Designing a minibinder against a Streptomyces DUF4145 domain-containing protein

Target sequence: MSDTSRVRTTFPLVCPHCEKPTLATVTSEARGGGVNEPLYLLELAECGNCFDPFLLIEENYGDEWDGDPLVIWPKQQRPLSLNVPEALRREHEEARQCFSSKTYTATAVMVRRTLEGVCLDQGMASSGGRPTPLFKMLEQMKDEGKIDGQLFEWAQELRVLGNQGAHFTGTSVSREDAADGLALAEALLDYLYVFSAQFTAFKARRAKAKEDGQDSSSD

Starting binder sequence: SRRRRKRKKKMWKLGRKALVNMDFSLLEKMLEELDDVDDEEELEELEGILMMAMRRLMRLIRRFMGR

The two are predicted to dock like this:
């Protein structure tokens, strides 16, 4: 069998359904990718313990398929980074519990509470004795450069979702809206507390390196 | 080289994981991989993989919001 044709049929991994170590067995496969990205192999697999199916992806970077597949379905809950403040991690865990209990309106309310916590942690505390409304705190974060226009739009969508949950309007929060709210909240937390500062520092270092190189060679 | 290929594989894999999980913390791990890269040509190549992953993730989130 050629190197480009080699496919493992079993993988040791933690099952995404039963959460136990298992030997997953691949039952079918499909191929894709290649142009401007690695070739990939999509694999339908079965847990050796609970026998439920799940999807894996492997990639080929020129020589052979890697032996370290990634579960792409079902989506697994992931721990938030420890760089996210503990109080915010607790708030978000409560939102997750609401969602797993199928209480989607409560999920939306808890997501809004997490967003308020982010603003307060970032120093958008009230002045003048009255609480600053969440939408004003978000504007302040944007004006101070702590979030950009895209992230501001994310946060406003989370605020609107939470407002729908906070008032009896005859409108319920759907499962899909609650799931979207959780995913956006997680993305916002990871961006703000884990990624953005290091990315900004990296871009500054790269810009300085290019500026120095251009000054020494040609400009 | 073998180390250059391993690093490139890790970068692509982290980018795939970040997209699958909507996980910006994995983009940070990609940034960490760039800290040990001395060769400017390799660094530009790996930076390109990071930027592609970041653009794809931001586009996915915009599609979320457009619903």
């Amino acid at each position: 069998m050629s190197d480009t044709s080699r496919v493992r049929t079993t993988f040791p991994l933690v099952c995404p359904h039963c959460e136990k170590p298992t030997l997953a067995t691949v039952t079918s496969e499909a191929r894709g990718g290649g142009v401007n990205e690695p070739l990939y192999l999509l694999e339908l697999a079965e847990c050796g313990n609970c026998f439920d199916p799940f999807l894996l992806i492997e990639e080929n970077y020129g020589d052979e398929w890697d032996g370290d597949p990634l579960v792409i379905w079902p989506k697994q809950q992931r721990p938030l980074s420890l760089n996210v403040p503990e109080a915010l991690r607790r708030e978000h865990e409560e939102a997750r519990q609401c969602f797993s209990s199928k209480t989607y309106t409560a999920t939306a309310v808890m997501v809004r509470r997490t967003l308020e916590g982010v603003c307060l942690d970032q120093g958008m505390a009230s002045s003048g004795g009255r609480p600053t409304p969440l939408f004003k705190m978000l504007e302040q974060m944007k004006d101070e450069g702590k979030i950009d226009g895209q992230l501001f739009e994310w946060a406003q969508e989370l605020r609107v979702l939470g407002n729908q949950g906070a008032h009896f309007t005859g409108t319920s929060v759907s499962r899909e809206d609650a799931a979207d709210g959780l995913a956006l909240a997680e993305a916002l937390l990871d961006y703000l507390y884990v990624f953005s500062a290091q990315f900004t520092a990296f871009k500054a270092r790269r810009a300085k390196a290019k500026e120095d190189g251009q000054d020494s060679s040609s400009d | 080289s073998r180390r250059r290929r391993k690093r490139k594989k890790k970068m692509w894999k982290l980018g795939r994981k970040a997209l699958v999980n909507m996980d910006f913390s994995l983009l940070e791990k990609m940034l960490e991989e760039l800290d040990d890269v001395d060769d400017e040509e390799e660094l530009e190549e790996l930076e390109g993989i990071l930027m592609m992953a970041m653009r794809r993730l931001m586009r996915l989130i915009r599609r979320f919001m457009g619903r």

All structures and binding outcomes here are computational predictions, and none has been measured.

1. Carrying W12I/E28Y, the binder is predicted to bind far more weakly than the starting design. In its first helix, W12 lies against target E37, P38 and Y61, while the smaller isoleucine reaches only Y61. In its second helix, Y28 keeps the glutamate's contacts with target V194 and Q198 but loses F195. Either mutation could be responsible, and both are dropped.

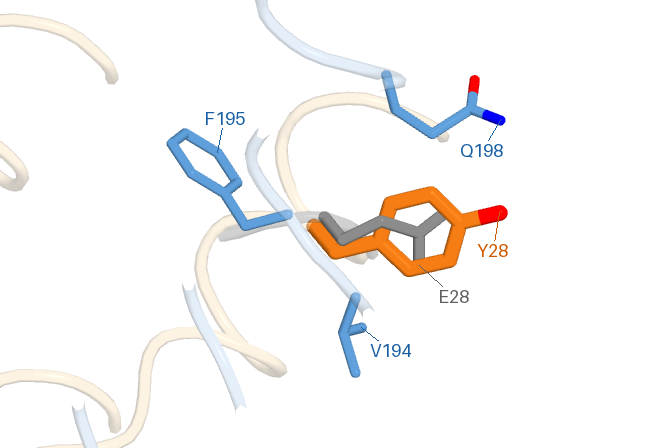
E28Y beside target V194, F195 and Q198, with the old side chain gray, the new one orange and target residues blue. Dashes in these pictures mark polar contacts in a single prediction; the text follows the consensus of the predictions, so the two can differ.

2. The R5K variant shows essentially unchanged predicted binding. R5, in the binder's first helix, only grazes target D63, and lysine makes no lasting contact, so there seems to be little to lose. R5 stays.

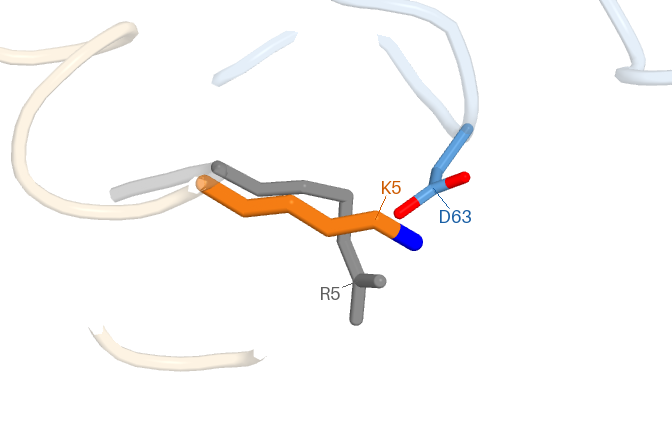
R5K with target D63.

3. The binder with F24V/E47I is a far weaker predicted hit than the starting design. F24, in the second helix, nestles among target W154, A187, D190, Y191 and F195. E47, in the third, touches target F202 and forms salt bridges with K203 and R206. The variant cannot be placed reliably on the target, so its contacts are unknown. Losing the large ring is a plausible cause, though it is not tested alone.

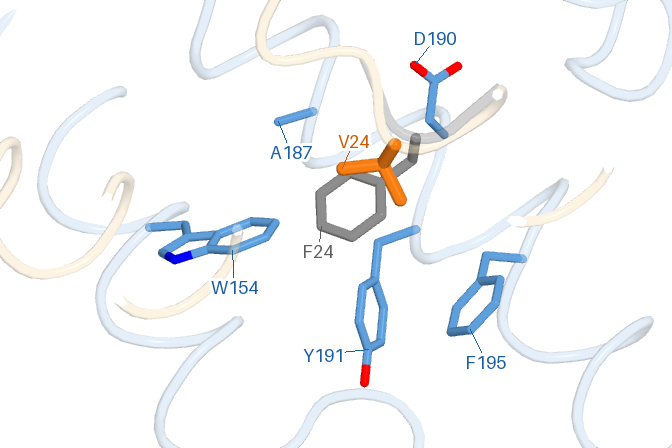
F24V with target W154, A187, D190, Y191 and F195.

4. K9N/V20D comes out weaker than the starting design in predicted binding. Both positions are in the first helix, and N9 still touches target Y61 as lysine did. D20 gives up valine's hydrophobic contacts with target L70 and I72 and makes a backbone hydrogen bond to K75, while binder M22 loses its backbone bond to target R78. A charge probably suits this greasy patch poorly.

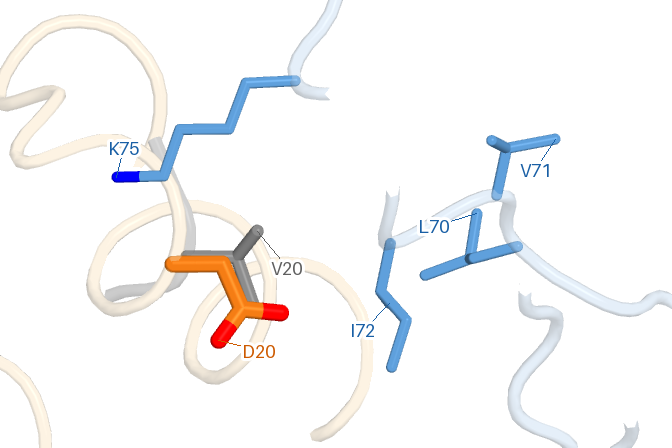
V20D with target L70, V71, I72 and K75.

5. Variant M58Q is modelled as a binder equivalent to the starting design. The third-helix methionine rests against target Q150 and W154, whereas glutamine finds no steady partner. Those contacts appear dispensable, but with nothing gained, M58 stays.

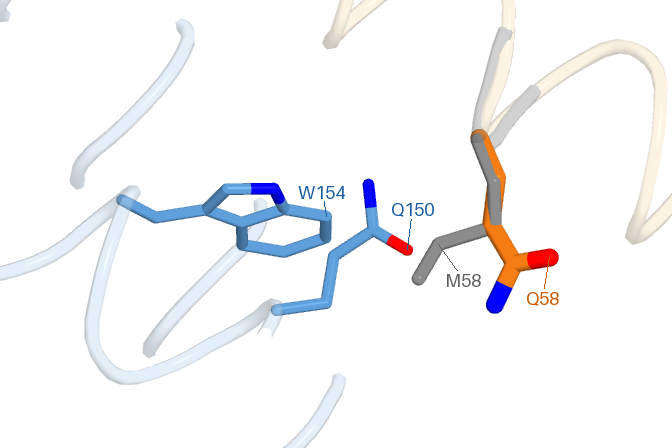
M58Q with target Q150 and W154.

6. Carrying M52Q, the binder is about unchanged in predicted binding. In the third helix, a glancing contact with target N36 becomes a hydrogen bond to its backbone, and binder R62 gains one to target Q150. The new bonds may only repay the cost of displacing water, and the mutation is not kept.

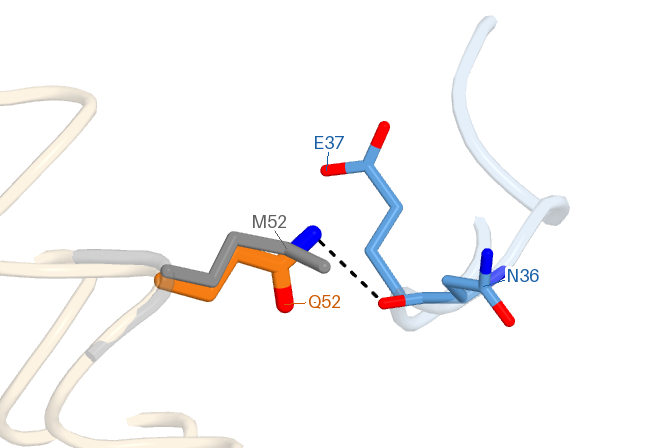
M52Q with target N36 and E37.

7. The E47A/M54W variant shows poorer predicted binding than the starting design. A47 still touches target F202 but loses the salt bridges to K203 and R206, although binder E44 picks up bridges to target R206 and K210. Further along the third helix, W54 adds target Y191 to methionine's partners, F195 and F199. The added contacts bring no net benefit, and the contacts alone do not show which mutation costs more.

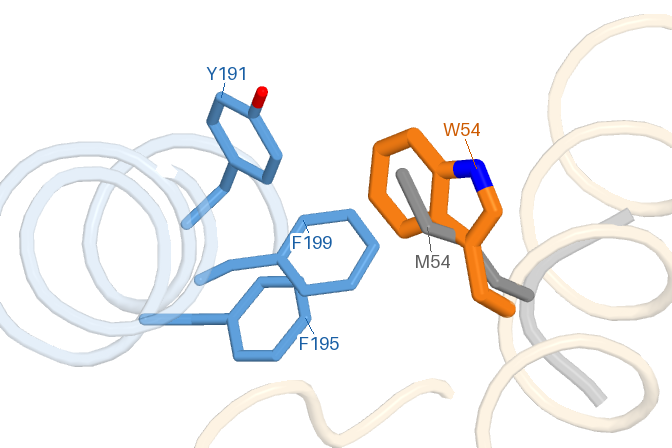
M54W with target Y191, F195 and F199.

8. The binder with S25T/E28A is a stronger predicted hit and becomes the best design so far. In the second helix, T25 keeps serine's contact with target V194 and adds D190. A28 touches only target F195, where glutamate also reached V194 and Q198. Threonine's extra methyl may improve the fit, and a small, helix-friendly alanine may suit this largely nonpolar surface better than a charge. Both mutations carry forward, with their contributions unresolved.

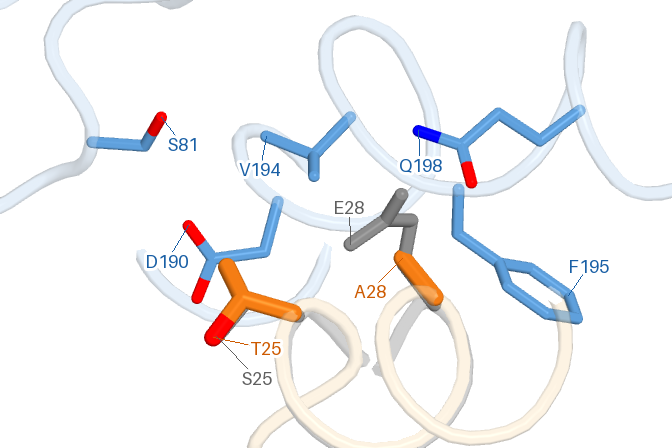
S25T and E28A with target S81, D190, V194, F195 and Q198.

9. Against the best design so far, K13H/L43Y is predicted to be weaker. First-helix K13 forms salt bridges with target D66 and D68 and a hydrogen bond to the D68 backbone. Histidine, shorter and mostly neutral, merely brushes that region. In the third helix, Y43 trades leucine's contact with target R206 for a faint one with F202, and binder E40 loses its bridge to R206. Lost charge pairing at either site could explain the decline.

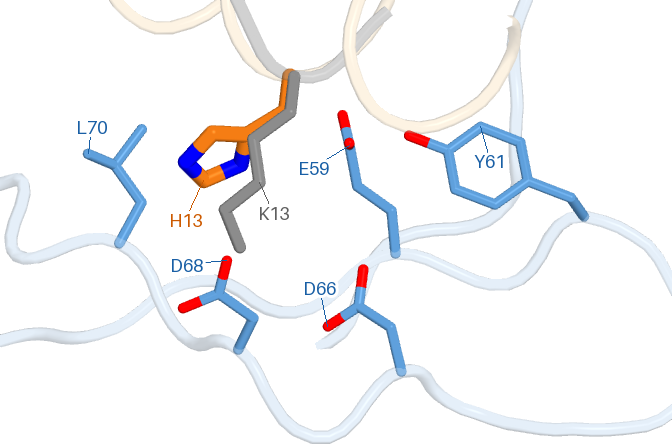
K13H with target E59, Y61, D66, D68 and L70.

10. Variant F24Y/L27Y is modelled as a severely compromised binder. Both second-helix positions keep their partners: Y24 sits in the pocket around target W154 and Y191, and Y27 touches target F195. Binder A28 loses its contact with F195, but the contacts do not explain so large a fall. One possibility is that the new hydroxyls or added bulk fit badly in this hydrophobic region.

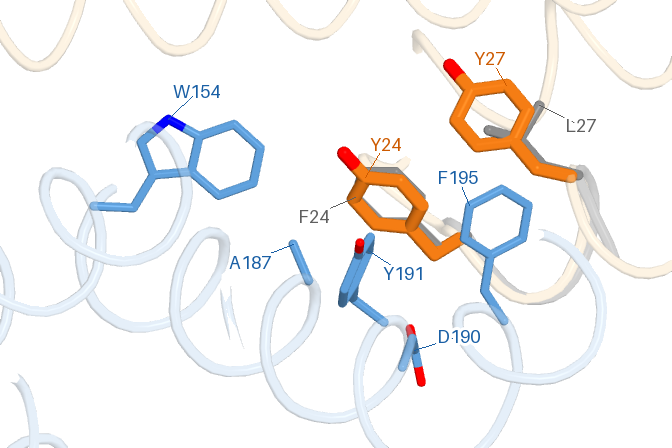
F24Y and L27Y with target W154, A187, D190, Y191 and F195.

11. Carrying R16V/E47V, the binder roughly matches the best design so far in predicted binding. First-helix V16 keeps target I57 but loses the salt bridge to E59, while V47 keeps target F202 but loses the bridge to R206. Neither bridge seems essential, though new contacts from binder K8, K9 and W12 may compensate. The pair is not kept, but it points to F24V as the likelier problem in variant 3.

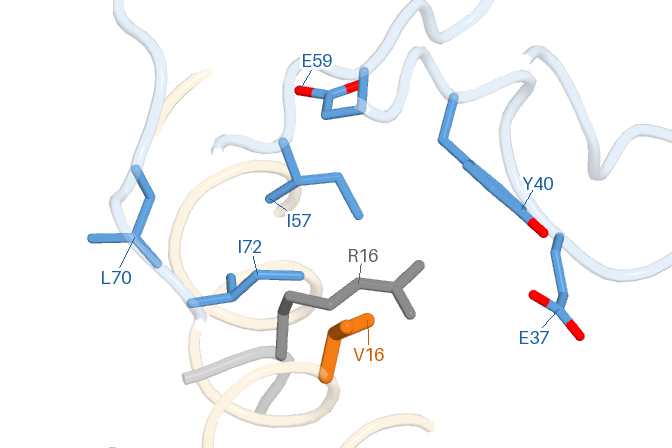
R16V with nearby target residues, including Y40, I57 and E59.

12. The M54Y variant shows better predicted binding and becomes the best design so far. Tyrosine meets the same target residues as methionine, F195 and F199, so the gain probably comes from a ring fitting better against these two phenylalanines. Tryptophan in variant 7 may have been too bulky, although E47A clouds that comparison.

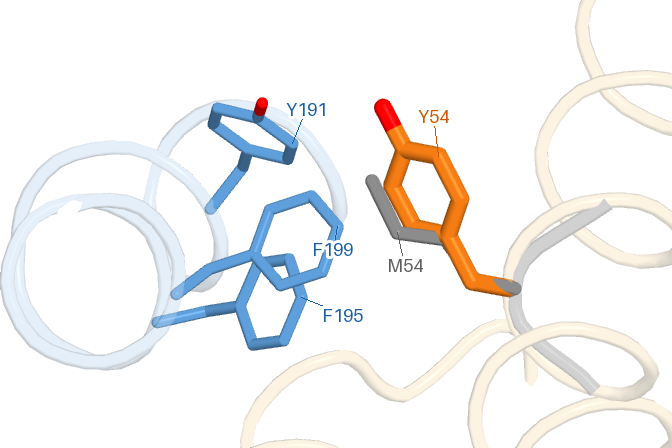
M54Y with target Y191, F195 and F199.

13. The binder with M51L/F64D is a weaker predicted hit than the best design so far. In the third helix, L51 preserves the contact with target F199. Near that helix's end, F64 lies against target D180 and L184, but aspartate loses L184 and hardly reaches D180. Removing a hydrophobic contact while placing one acid near another is the likelier cause.

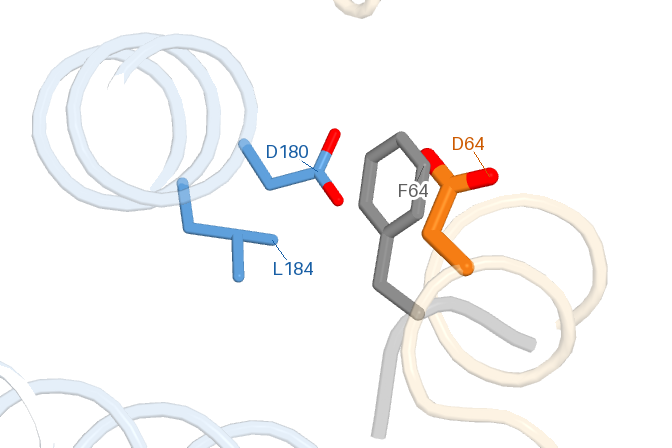
F64D with target D180 and L184.

14. Against the best design so far, L50F/F64M is predicted to be stronger, and both mutations are kept. Third-helix position 50 switches from target F202 to F195 and F199, joining binder Y54 in an aromatic cluster. M64 retains target D180 and L184, and binder I61 now reaches L184 too. The extra ring, the flexible methionine or both could provide the gain.

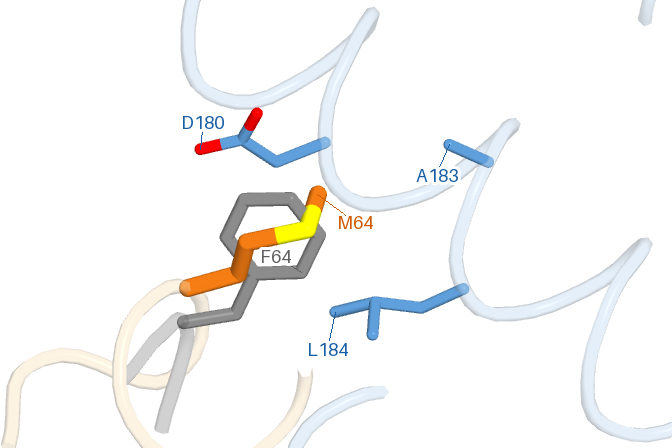
F64M with target D180, A183 and L184.

15. Variant D23S/L43E is modelled as a much poorer binder, and it sits differently on the target. D23, in the loop after the first helix, forms a salt bridge with target R78, whereas serine only skims target Y191. E43 loses leucine's contact with target R206 and finds no stable replacement, despite its complementary charge. Either loss might unsettle the original arrangement.

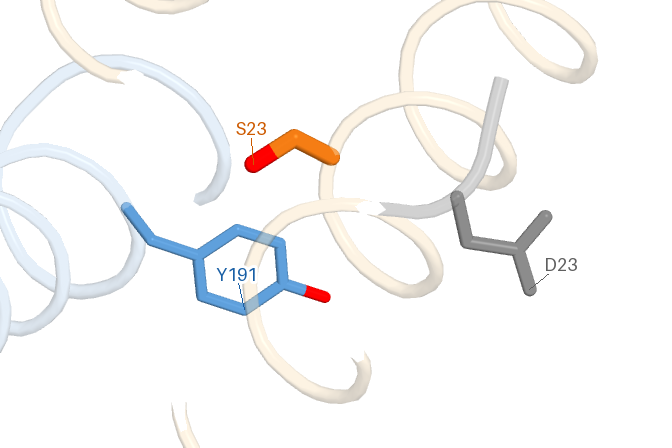
D23S with target Y191, the old binder overlaid on the variant's pose.

16. Carrying K9Q, the binder is about level with the best design so far in predicted binding. Glutamine leans on target Y61 just as lysine does, though binder K13 loses its bridge to target D68. K9 stays, but its charge seems unnecessary, which supports V20D as the main liability in variant 4.

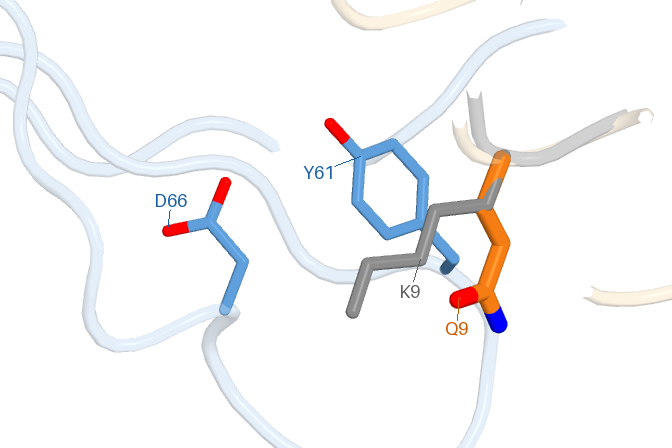
K9Q with target Y61 and D66.

17. The W12M/M65W variant shows poorer predicted binding. M12 holds target P38 and Y61 but loses E37. At the end of the third helix, W65 keeps target E157 and exchanges W154 for L184. Both variants that shrink binder W12 lose contacts there and fare worse, suggesting that its broad ring matters, though neither tests it alone.

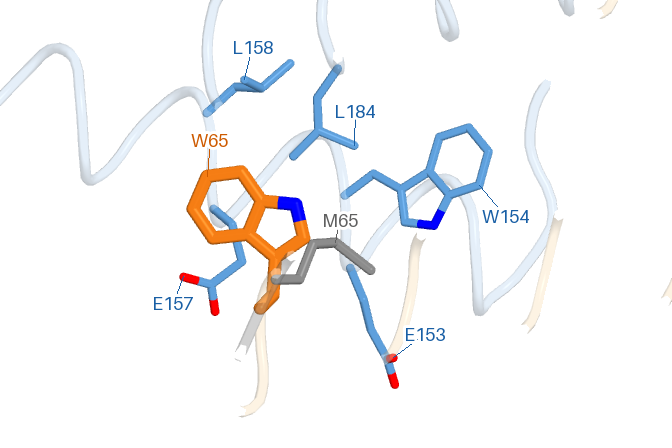
M65W with target E153, W154, E157, L158 and L184.

The best design overall is variant 14, which carries S25T/E28A/L50F/M54Y/F64M. It is predicted to bind far better than the start, with a confidently modelled interface.

Final binder sequence: SRRRRKRKKKMWKLGRKALVNMDFTLLAKMLEELDDVDDEEELEELEGIFMMAYRRLMRLIRRMMGR

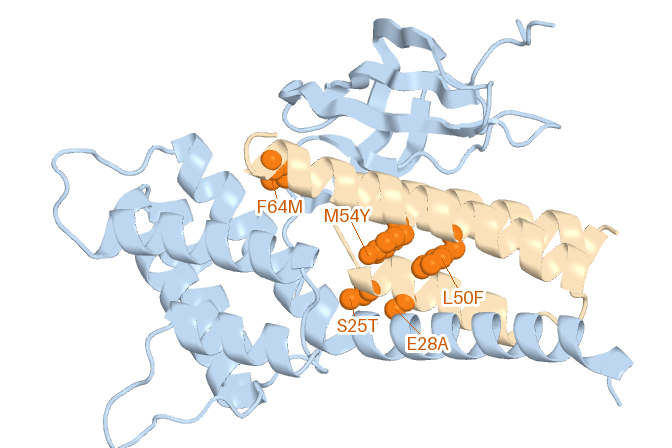
The final complex, with the target pale blue, the binder pale orange and side chains that differ from the start as orange spheres.

For this target, the predictions favor hydrophobic coverage of the helical surface that includes W154, L184, F195 and F199. The clearest single lesson is tyrosine at binder position 54, facing target F195 and F199. Evidence from paired mutations also favors phenylalanine at binder positions 24 and 50, small uncharged residues at 25 and 28, and a nonpolar side chain such as methionine at 64.

Around that core, the favored binder keeps a broad W12 against target P38 and Y61, a nonpolar V20 against target L70 and I72, and L43 against target R206. It also pairs K13 with target D66 and D68, and D23 with target R78. Binder positions 5, 9, 16, 47, 52 and 58 each tolerate at least one substitution. The predictions argue against acids at binder positions 20 and 64, against shrinking W12 or F24, and against tyrosines at 24 and 27 together.